Nanobody variants against a Cyclobacteriaceae HPt domain

The surface covered by this nanobody was an almost entirely helical face of an HPt domain-containing protein from Cyclobacteriaceae. Aromatic and aliphatic side chains lay there alongside a proline, lysines and acidic residues.

Target sequence: MYKQIKPDMIFHYFDQDIELINEILELVMDLNIQDLKQLMPLYDLGEIAAIKQKFHKSKPVFGFLGASGVNQHIEKIEEDIQNKFPIHHNELLVLLDELETDLQDFLKKTMDKKDLS

Starting nanobody, a 122-residue VHH: EVQLVESGGGVVQPGGSLRLSCAASGFTFHLSVMYWYRQAAGIERELIASIYPGGLTSYVDSVKGRFTISRDNSENTMYLQMNSLRAEDTGLYYCAADSLLSWLRPDEPEYWGQGTLVTVSS

The two are predicted to dock like this:
């Protein structure tokens, strides 16, 4: 049972291409999720536009994963990053941890199936 | 090799319309992020529209409601329908692309066309 992702959507968007899915999920975990976990320094420097760009980069990918809950939370912050980020940032971190755990579990299952074939 | 070939540029009166095309080859088109950029004389290129896998689109404010980006995955072609053209829309229009993997990295678009000129003059 996954908290944040929808496997059916992942398989649909990527034409069930397991190799591509695995490569994309690794990049999402290594780059996009880590970027979003490290937004506090940008906020402390007043780099609101940079935060917006990180959200813009991530939302389409999270959409392909079926992670609508994470995207809805991001959109809440985007309404007014200056005032909403400090209120909602800790919850975003929780959702990103859940997303990362889901992706790790999903990736393990898809890699195990590829190896057994 | 990757190729992006723009067409459809030309001279048009203010208020007129043009449709730009970008024929793409050499990558998995339906999983790509595609872009239109434009460059007016003496100014840096600016992103004006993006289209993602699945058809999600994004526009800068200056073209919203007037320009429509679209893609035909069966023809490996992206389009830009430009309506209600203004003199300030004059410039060189570039097609650009990222594979989905390249788009996930924090870099400028990986592939570029040569550009097609659009002139809006009265």
């Amino acid at each position: 049972m996954y908290k944040q992702i929808k496997p059916d959507m992942i398989f649909h968007y990527f034409d069930q291409d397991i190799e591509l899915i695995n490569e994309i999920l690794e990049l999402v975990m290594d780059l996009n999720i880590q970027d979003l976990k490290q937004l506090m320094p940008l906020y402390d420097l007043g780099e609101i536009a940079a935060i917006k760009q990180k959200f813009h980069k991530s939302k389409p990918v999270f959409g392909f994963l079926g992670a609508s809950g994470v995207n809805q939370h991001i959109e809440k912050i985007e309404e007014d990053i200056q005032n909403k980020f400090p209120i909602h940032h800790n919850e975003l971190l929780v959702l990103l941890d859940e997303l990362e755990t889901d992706l790790q579990d999903f990736l393990k299952k898809t890699m195990d199936k590829k190896d057994l074939s | 090799e990757v190729q992006l070939v723009e067409s459809g540029g030309g001279v048009v009166q203010p208020g007129g319309s043009l449709r730009l095309s970008c024929a793409a080859s050499g990558f998995t088109f339906h999983l790509s992020v595609m872009y239109w950029y434009r460059q007016a004389a003496g100014i840096e290129r600016e992103l004006i529209a993006s289209i993602y896998p699945g058809g999600l689109t994004s526009y800068v404010d200056s073209v919203k409601g007037r320009f429509t980006i679209s893609r035909d995955n069966s023809e490996n072609t992206m389009y830009l329908q430009m309506n209600s053209l203004r003199a300030e829309d004059t410039g060189l229009y570039y097609c650009a692309a990222d594979s989905l993997l390249s788009w996930l990295r924090p870099d400028e678009p990986e592939y570029w066309g040569q550009g097609t000129l659009v002139t809006v003059s009265s």

All structures and binding changes described here were computed, and none was measured. Residues are numbered sequentially along each chain, without an antibody numbering scheme. Every edit was made in the binder, in its binding loops CDR1, CDR2 and CDR3. Each candidate was built from and compared with the baseline, the best design up to that point. The starting design could not be placed reliably on the target.

Candidate 1. L100V shortened a CDR3 leucine to valine. With the starting pose unsettled, the leucine had no identifiable partners. The edit was predicted to be tolerated, with no clear gain, and the baseline stayed. The valine's placement was also uncertain, so contacts offered no explanation.

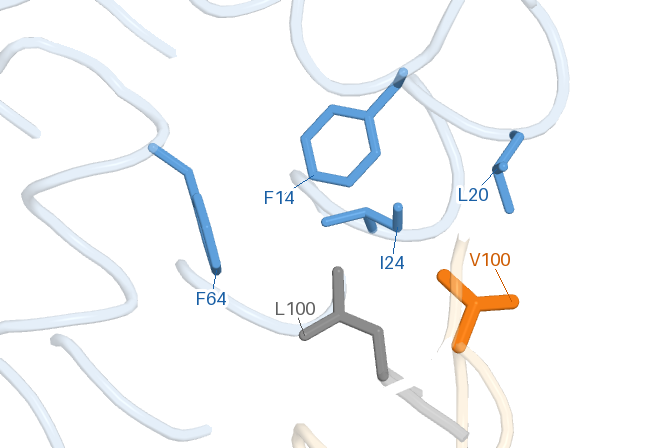
L100V near target F14, L20, I24 and F64, with the old side chain in gray, the new one in orange and target residues in blue. Each close-up shows one of several predicted models, with close polar atoms joined by dashes; the text follows the consensus of the predictions, so the two can differ.

Candidate 2. P53F put a large aromatic ring in place of a CDR2 proline whose contacts were unknown. The calculation neither favored nor disfavored it, and the proline was kept. The added hydrophobic surface did not produce a dependable pose.

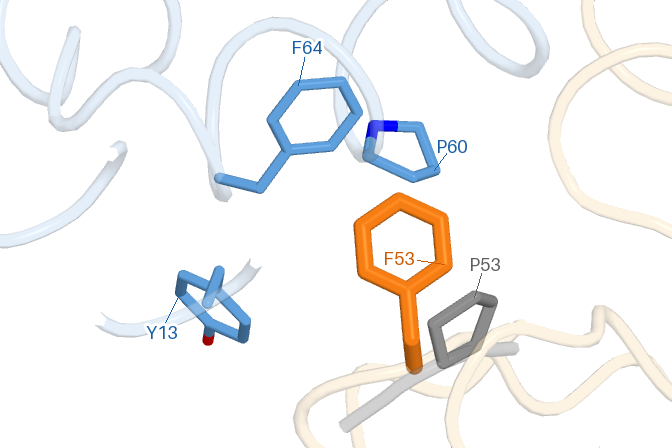
P53F with target Y13, P60 and F64.

Candidate 3. L100D exchanged the CDR3 leucine, still without assigned partners, for a negatively charged aspartate. Predicted binding was about the same, and the edit was set aside. The pose remained unresolved, so this apparent tolerance of charge may mean only that there was little interface to lose.

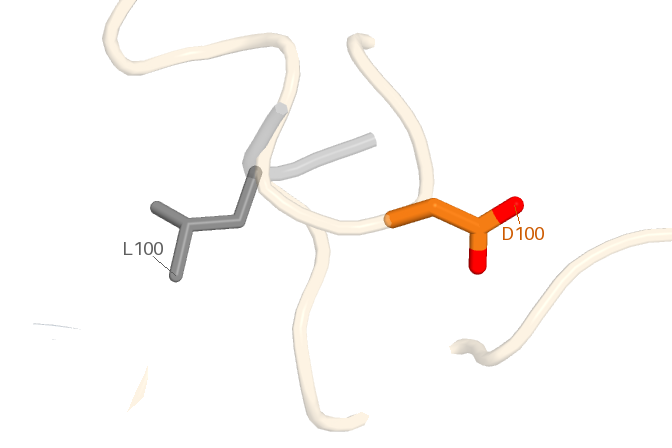
L100D, with the old binder laid onto the new pose and no target residue close enough to draw.

Candidate 4. L101W enlarged the next CDR3 leucine, likewise unplaced, to tryptophan. This candidate was a poorer predicted binder and was dropped. The bulky indole may have been hard to accommodate, but there was no trustworthy pose against which to check that idea.

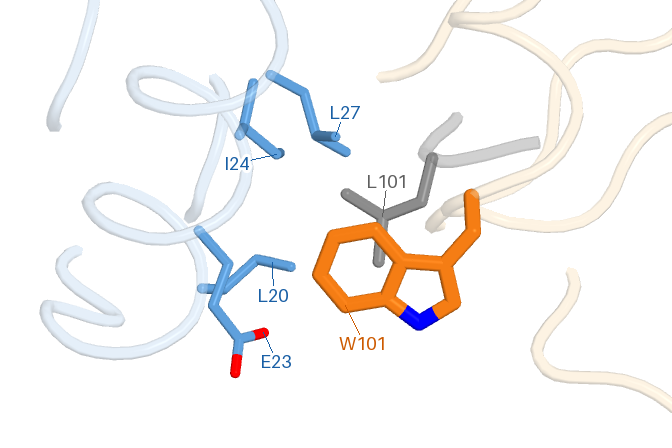
L101W among target L20, E23, I24 and L27.

Candidate 5. L31R/L101H replaced a leucine in CDR1 and another in CDR3 with more polar residues. Neither leucine had known contacts. The pair left predicted binding essentially unchanged and was not kept. Once again, no reliable arrangement of the two proteins emerged.

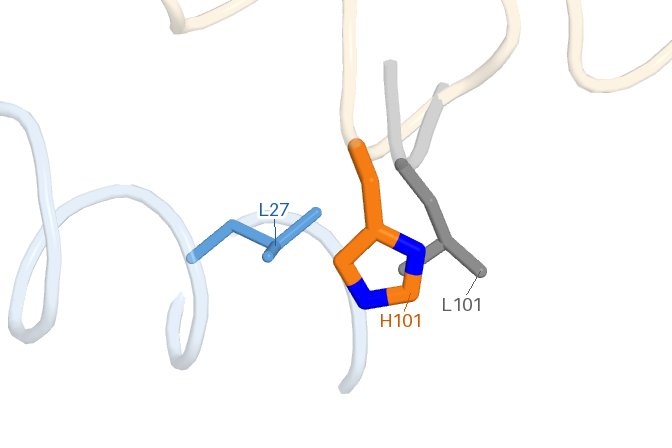
L101H near target L27, with the old binder laid onto the new pose.

Candidate 6. P106S turned a CDR3 proline with no established partners into serine. The calculation favored this edit, and the candidate became the baseline. The binder now had a credible pose, with a backbone hydrogen bond from S106 to target K57. Proline lacks an amide hydrogen and restricts backbone geometry, so its removal plausibly let the loop make this bond.

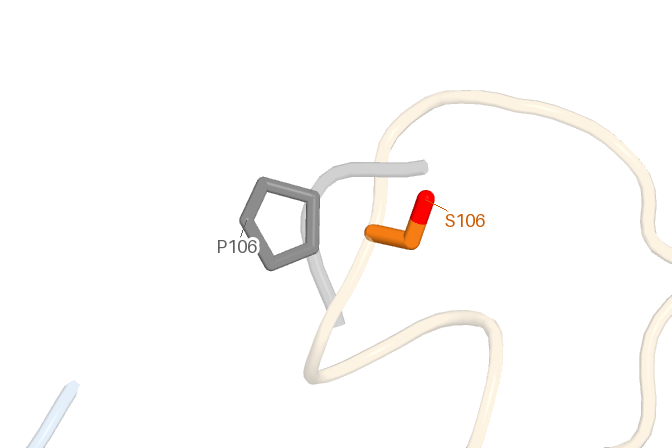
P106S, with the old binder laid onto the new pose and no target residue near enough to be drawn.

Candidate 7. L31W/L100G altered two hydrophobic contacts. In the new baseline, binder L31 in CDR1 rested against target F14, while L100 in CDR3 nestled among target F14, I24 and F64. The pair was predicted to destabilize the complex and was discarded. The pose became uncertain again. Glycine may have left a cavity, or tryptophan may have crowded target F14, but their effects could not be separated.

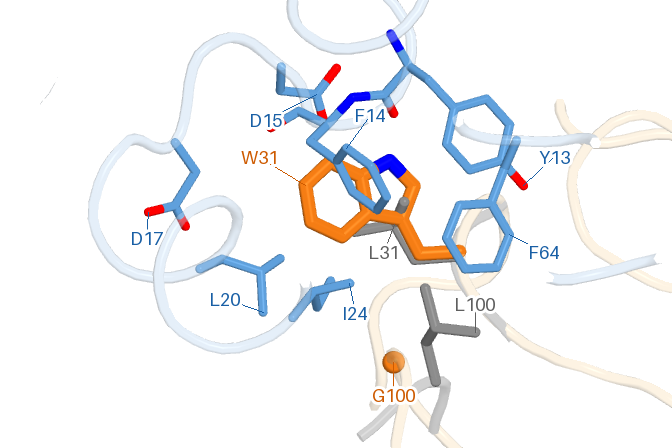
L31W/L100G laid onto the earlier design's pose, near target residues including F14, L20, I24 and F64.

Candidate 8. Y52N/R105Y changed a CDR2 tyrosine that lay against target P60 and a CDR3 arginine that formed a salt bridge with target E23 while leaning on target L27. The result was a far poorer predicted binder, and the baseline stood. Neither new residue could be located with confidence. Giving up a ring against proline and a charge pair together was the likely cost.

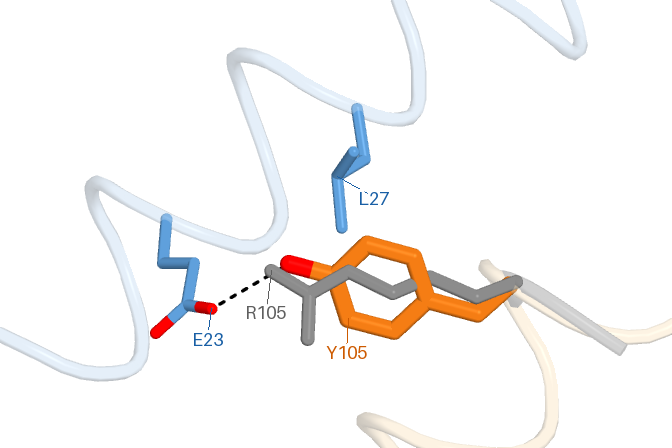
R105Y beside target E23 and L27.

Candidate 9. P53V/L56Y made two edits in CDR2, where the proline had touched target F64 and the leucine had covered target K59 and P60. The calculation strongly favored the pair, and both were carried forward. V53 now met target F14, Y56 kept the leucine's partners, and binder H30 in CDR1 gained contact with target D15. Valine may have relaxed the loop while tyrosine offered the lysine and proline a broader face, although neither edit was tested alone.

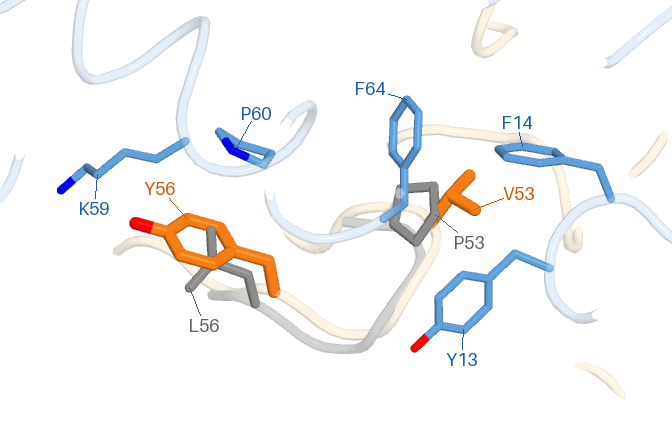
P53V/L56Y with target Y13, F14, K59, P60 and F64.

Candidate 10. L104I moved the branch point of a CDR3 side chain that sat against target I24 and L27. It was predicted to be severely damaging, so leucine stayed. Isoleucine retained target L27 but lost I24. New contacts elsewhere, binder V53 against target F64 and a hydrogen bond from binder S58 to target H56, did not compensate. Because the two isomers are equal in size, this site probably selected for shape.

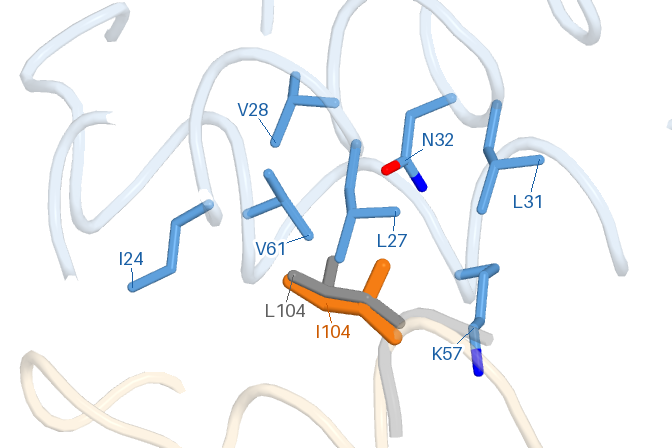
L104I among target I24, L27, V28, L31, N32, K57 and V61.

Candidate 11. Y56M/R105F replaced the CDR2 tyrosine lying over target K59 and P60, along with the CDR3 arginine that engaged target E23 and L27. This combination was heavily disfavored by the calculation and went no further. No dependable pose remained. Phenylalanine cannot form a salt bridge and methionine lacks a flat ring, so either loss could have contributed.

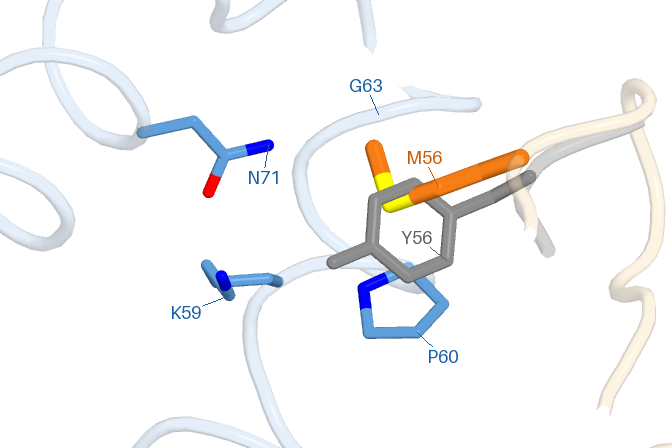
Y56M near target K59, P60, G63 and N71.

Candidate 12. V53I/S58D enlarged the CDR2 valine that touched target F14 and put a negative charge where serine had only grazed target H56. The candidate was a poorer predicted binder, leaving the baseline in place. I53 contacted target Y13 instead of F14, D58 still only brushed target H56, and binder L31 lost target L20. The larger residue may have nudged the loops, though the aspartate could also have been responsible.

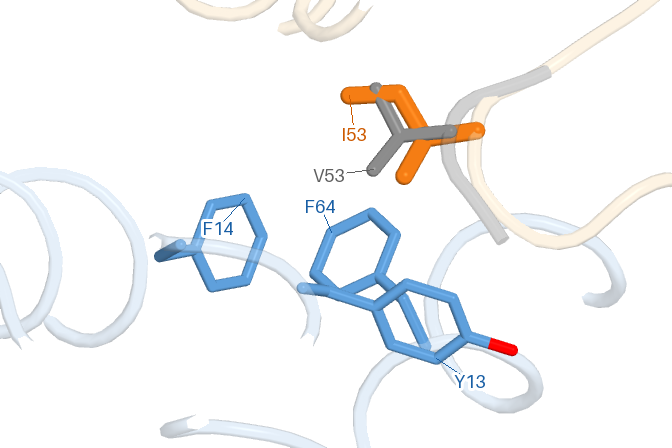
V53I with target Y13, F14 and F64.

Candidate 13. S58Y/R105H changed the same serine at the fringe of target H56, together with the arginine that paired with target E23 and touched L27. The edits were predicted to be tolerated without advantage and were not adopted. Y58 settled against target H56, and binder V53 gained target F64. H105 kept target L27 without the salt bridge, while binder L101 and L104 both lost target I24. Gains in CDR2 may have offset losses in CDR3.

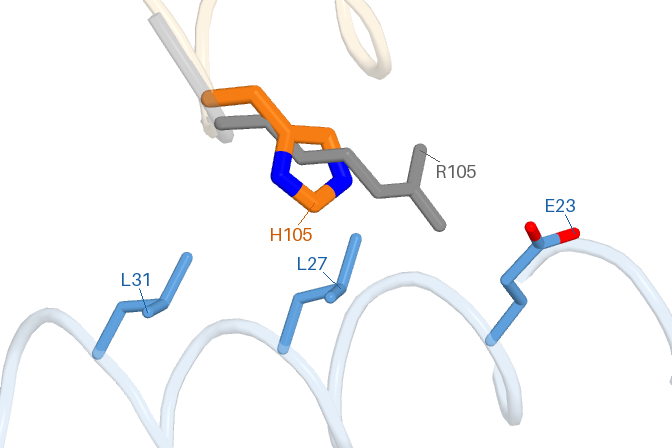
R105H beside target E23, L27 and L31.

Candidate 14. L100V repeated the edit of candidate 1, now on a baseline whose CDR3 leucine contacted target F14, I24 and F64. Here it was predicted to stabilize the complex, and it joined the baseline. Valine kept the same partners, so the contacts alone did not explain the gain. Its compact, less flexible side chain may have fitted more easily, a benefit that perhaps appeared only once the surrounding interface was in place.

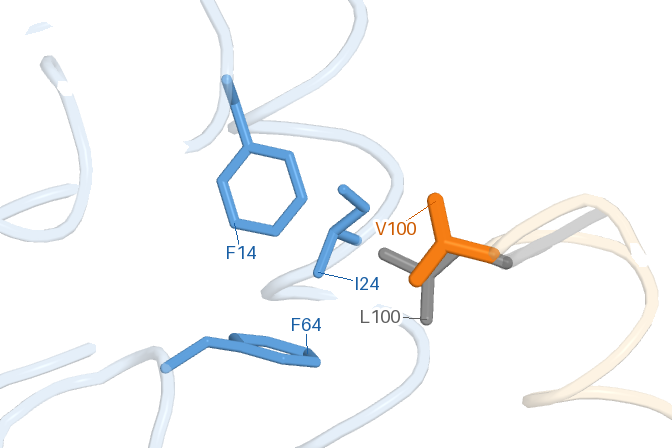
L100V with target F14, I24 and F64.

Candidate 15. Y52H put a smaller, more polar ring at the CDR2 position resting on target P60. The calculation disfavored it, and tyrosine was retained. Histidine still reached the proline, but binder V100 lost target F14. The larger ring probably gave better coverage of the proline and helped hold the binder's orientation.

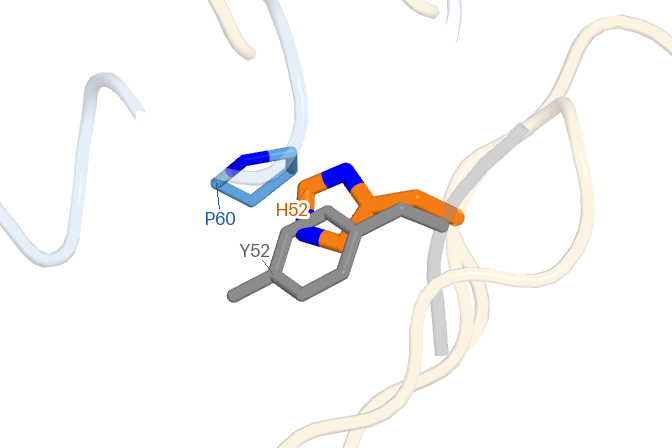
Y52H next to target P60.

Candidate 16. G54Q added a side chain to a CDR2 glycine that had scarcely reached target Y13. The edit was predicted to be damaging and was left out. Glutamine lay against Y13 and hydrogen-bonded to the backbone of target P60, but binder Y56 lost target K59, and the salt bridge from binder R105 to target E23 disappeared. Making room for the new contacts seems to have disturbed more valuable ones.

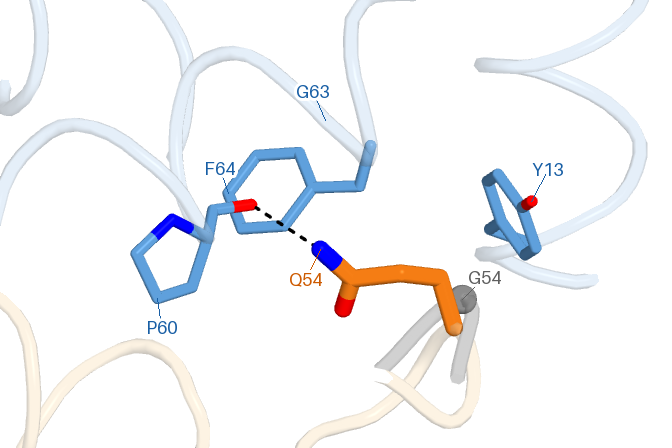
G54Q among target Y13, P60, G63 and F64.

The best design overall was candidate 14, carrying P53V/L56Y/L100V/P106S. It was a far better predicted binder than the start, with a confidently modelled interface.

Final sequence: EVQLVESGGGVVQPGGSLRLSCAASGFTFHLSVMYWYRQAAGIERELIASIYVGGYTSYVDSVKGRFTISRDNSENTMYLQMNSLRAEDTGLYYCAADSVLSWLRSDEPEYWGQGTLVTVSS

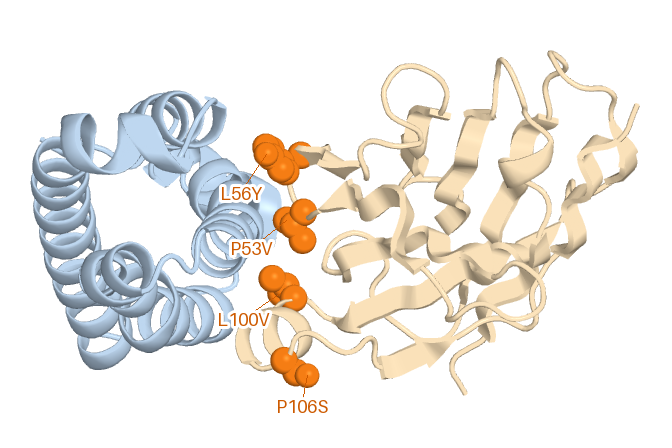
The whole final complex, with the target in pale blue, the binder in pale orange and the side chains that differ from the start as orange spheres.

The predictions favored a CDR3 with closely fitted hydrophobic side chains: valine at 100 against target F14, I24 and F64, leucine at 101 against target L20, E23 and I24, and leucine at 104 against target I24 and L27. Binder W103, which was never varied, covered target K57, P60 and V61. Polar contacts accompanied this packing. Target K57 formed hydrogen bonds with the backbones of binder W103 and S106 and a salt bridge with binder D107, while binder R105 paired with target E23. That arginine was only ever replaced alongside another edit, so its individual worth remained uncertain.

In CDR2, the calculation preferred tyrosine at 52 against target P60, glycine at 54, and the combination of valine at 53 with tyrosine at 56. In the final model, V53 touched target Y13 and F14, and Y56 lay over target K59 and P60 with a hydrogen bond to the lysine. CDR1 completed the interface, with H30 hydrogen-bonded to target D15 and binder L31 against target F14 and L20.

The predictions argued against proline at binder position 106, isoleucine at 104, histidine at 52, glutamine at 54 and, on the starting design, tryptophan at 101. They also disfavored L31W/L100G and V53I/S58D, and strongly disfavored replacing R105 together with either Y52 or Y56. Overall, they favored aliphatic side chains of matching shape on the target's hydrophobic patch, aromatic rings around its P60, and a loop backbone able to hydrogen-bond to its K57.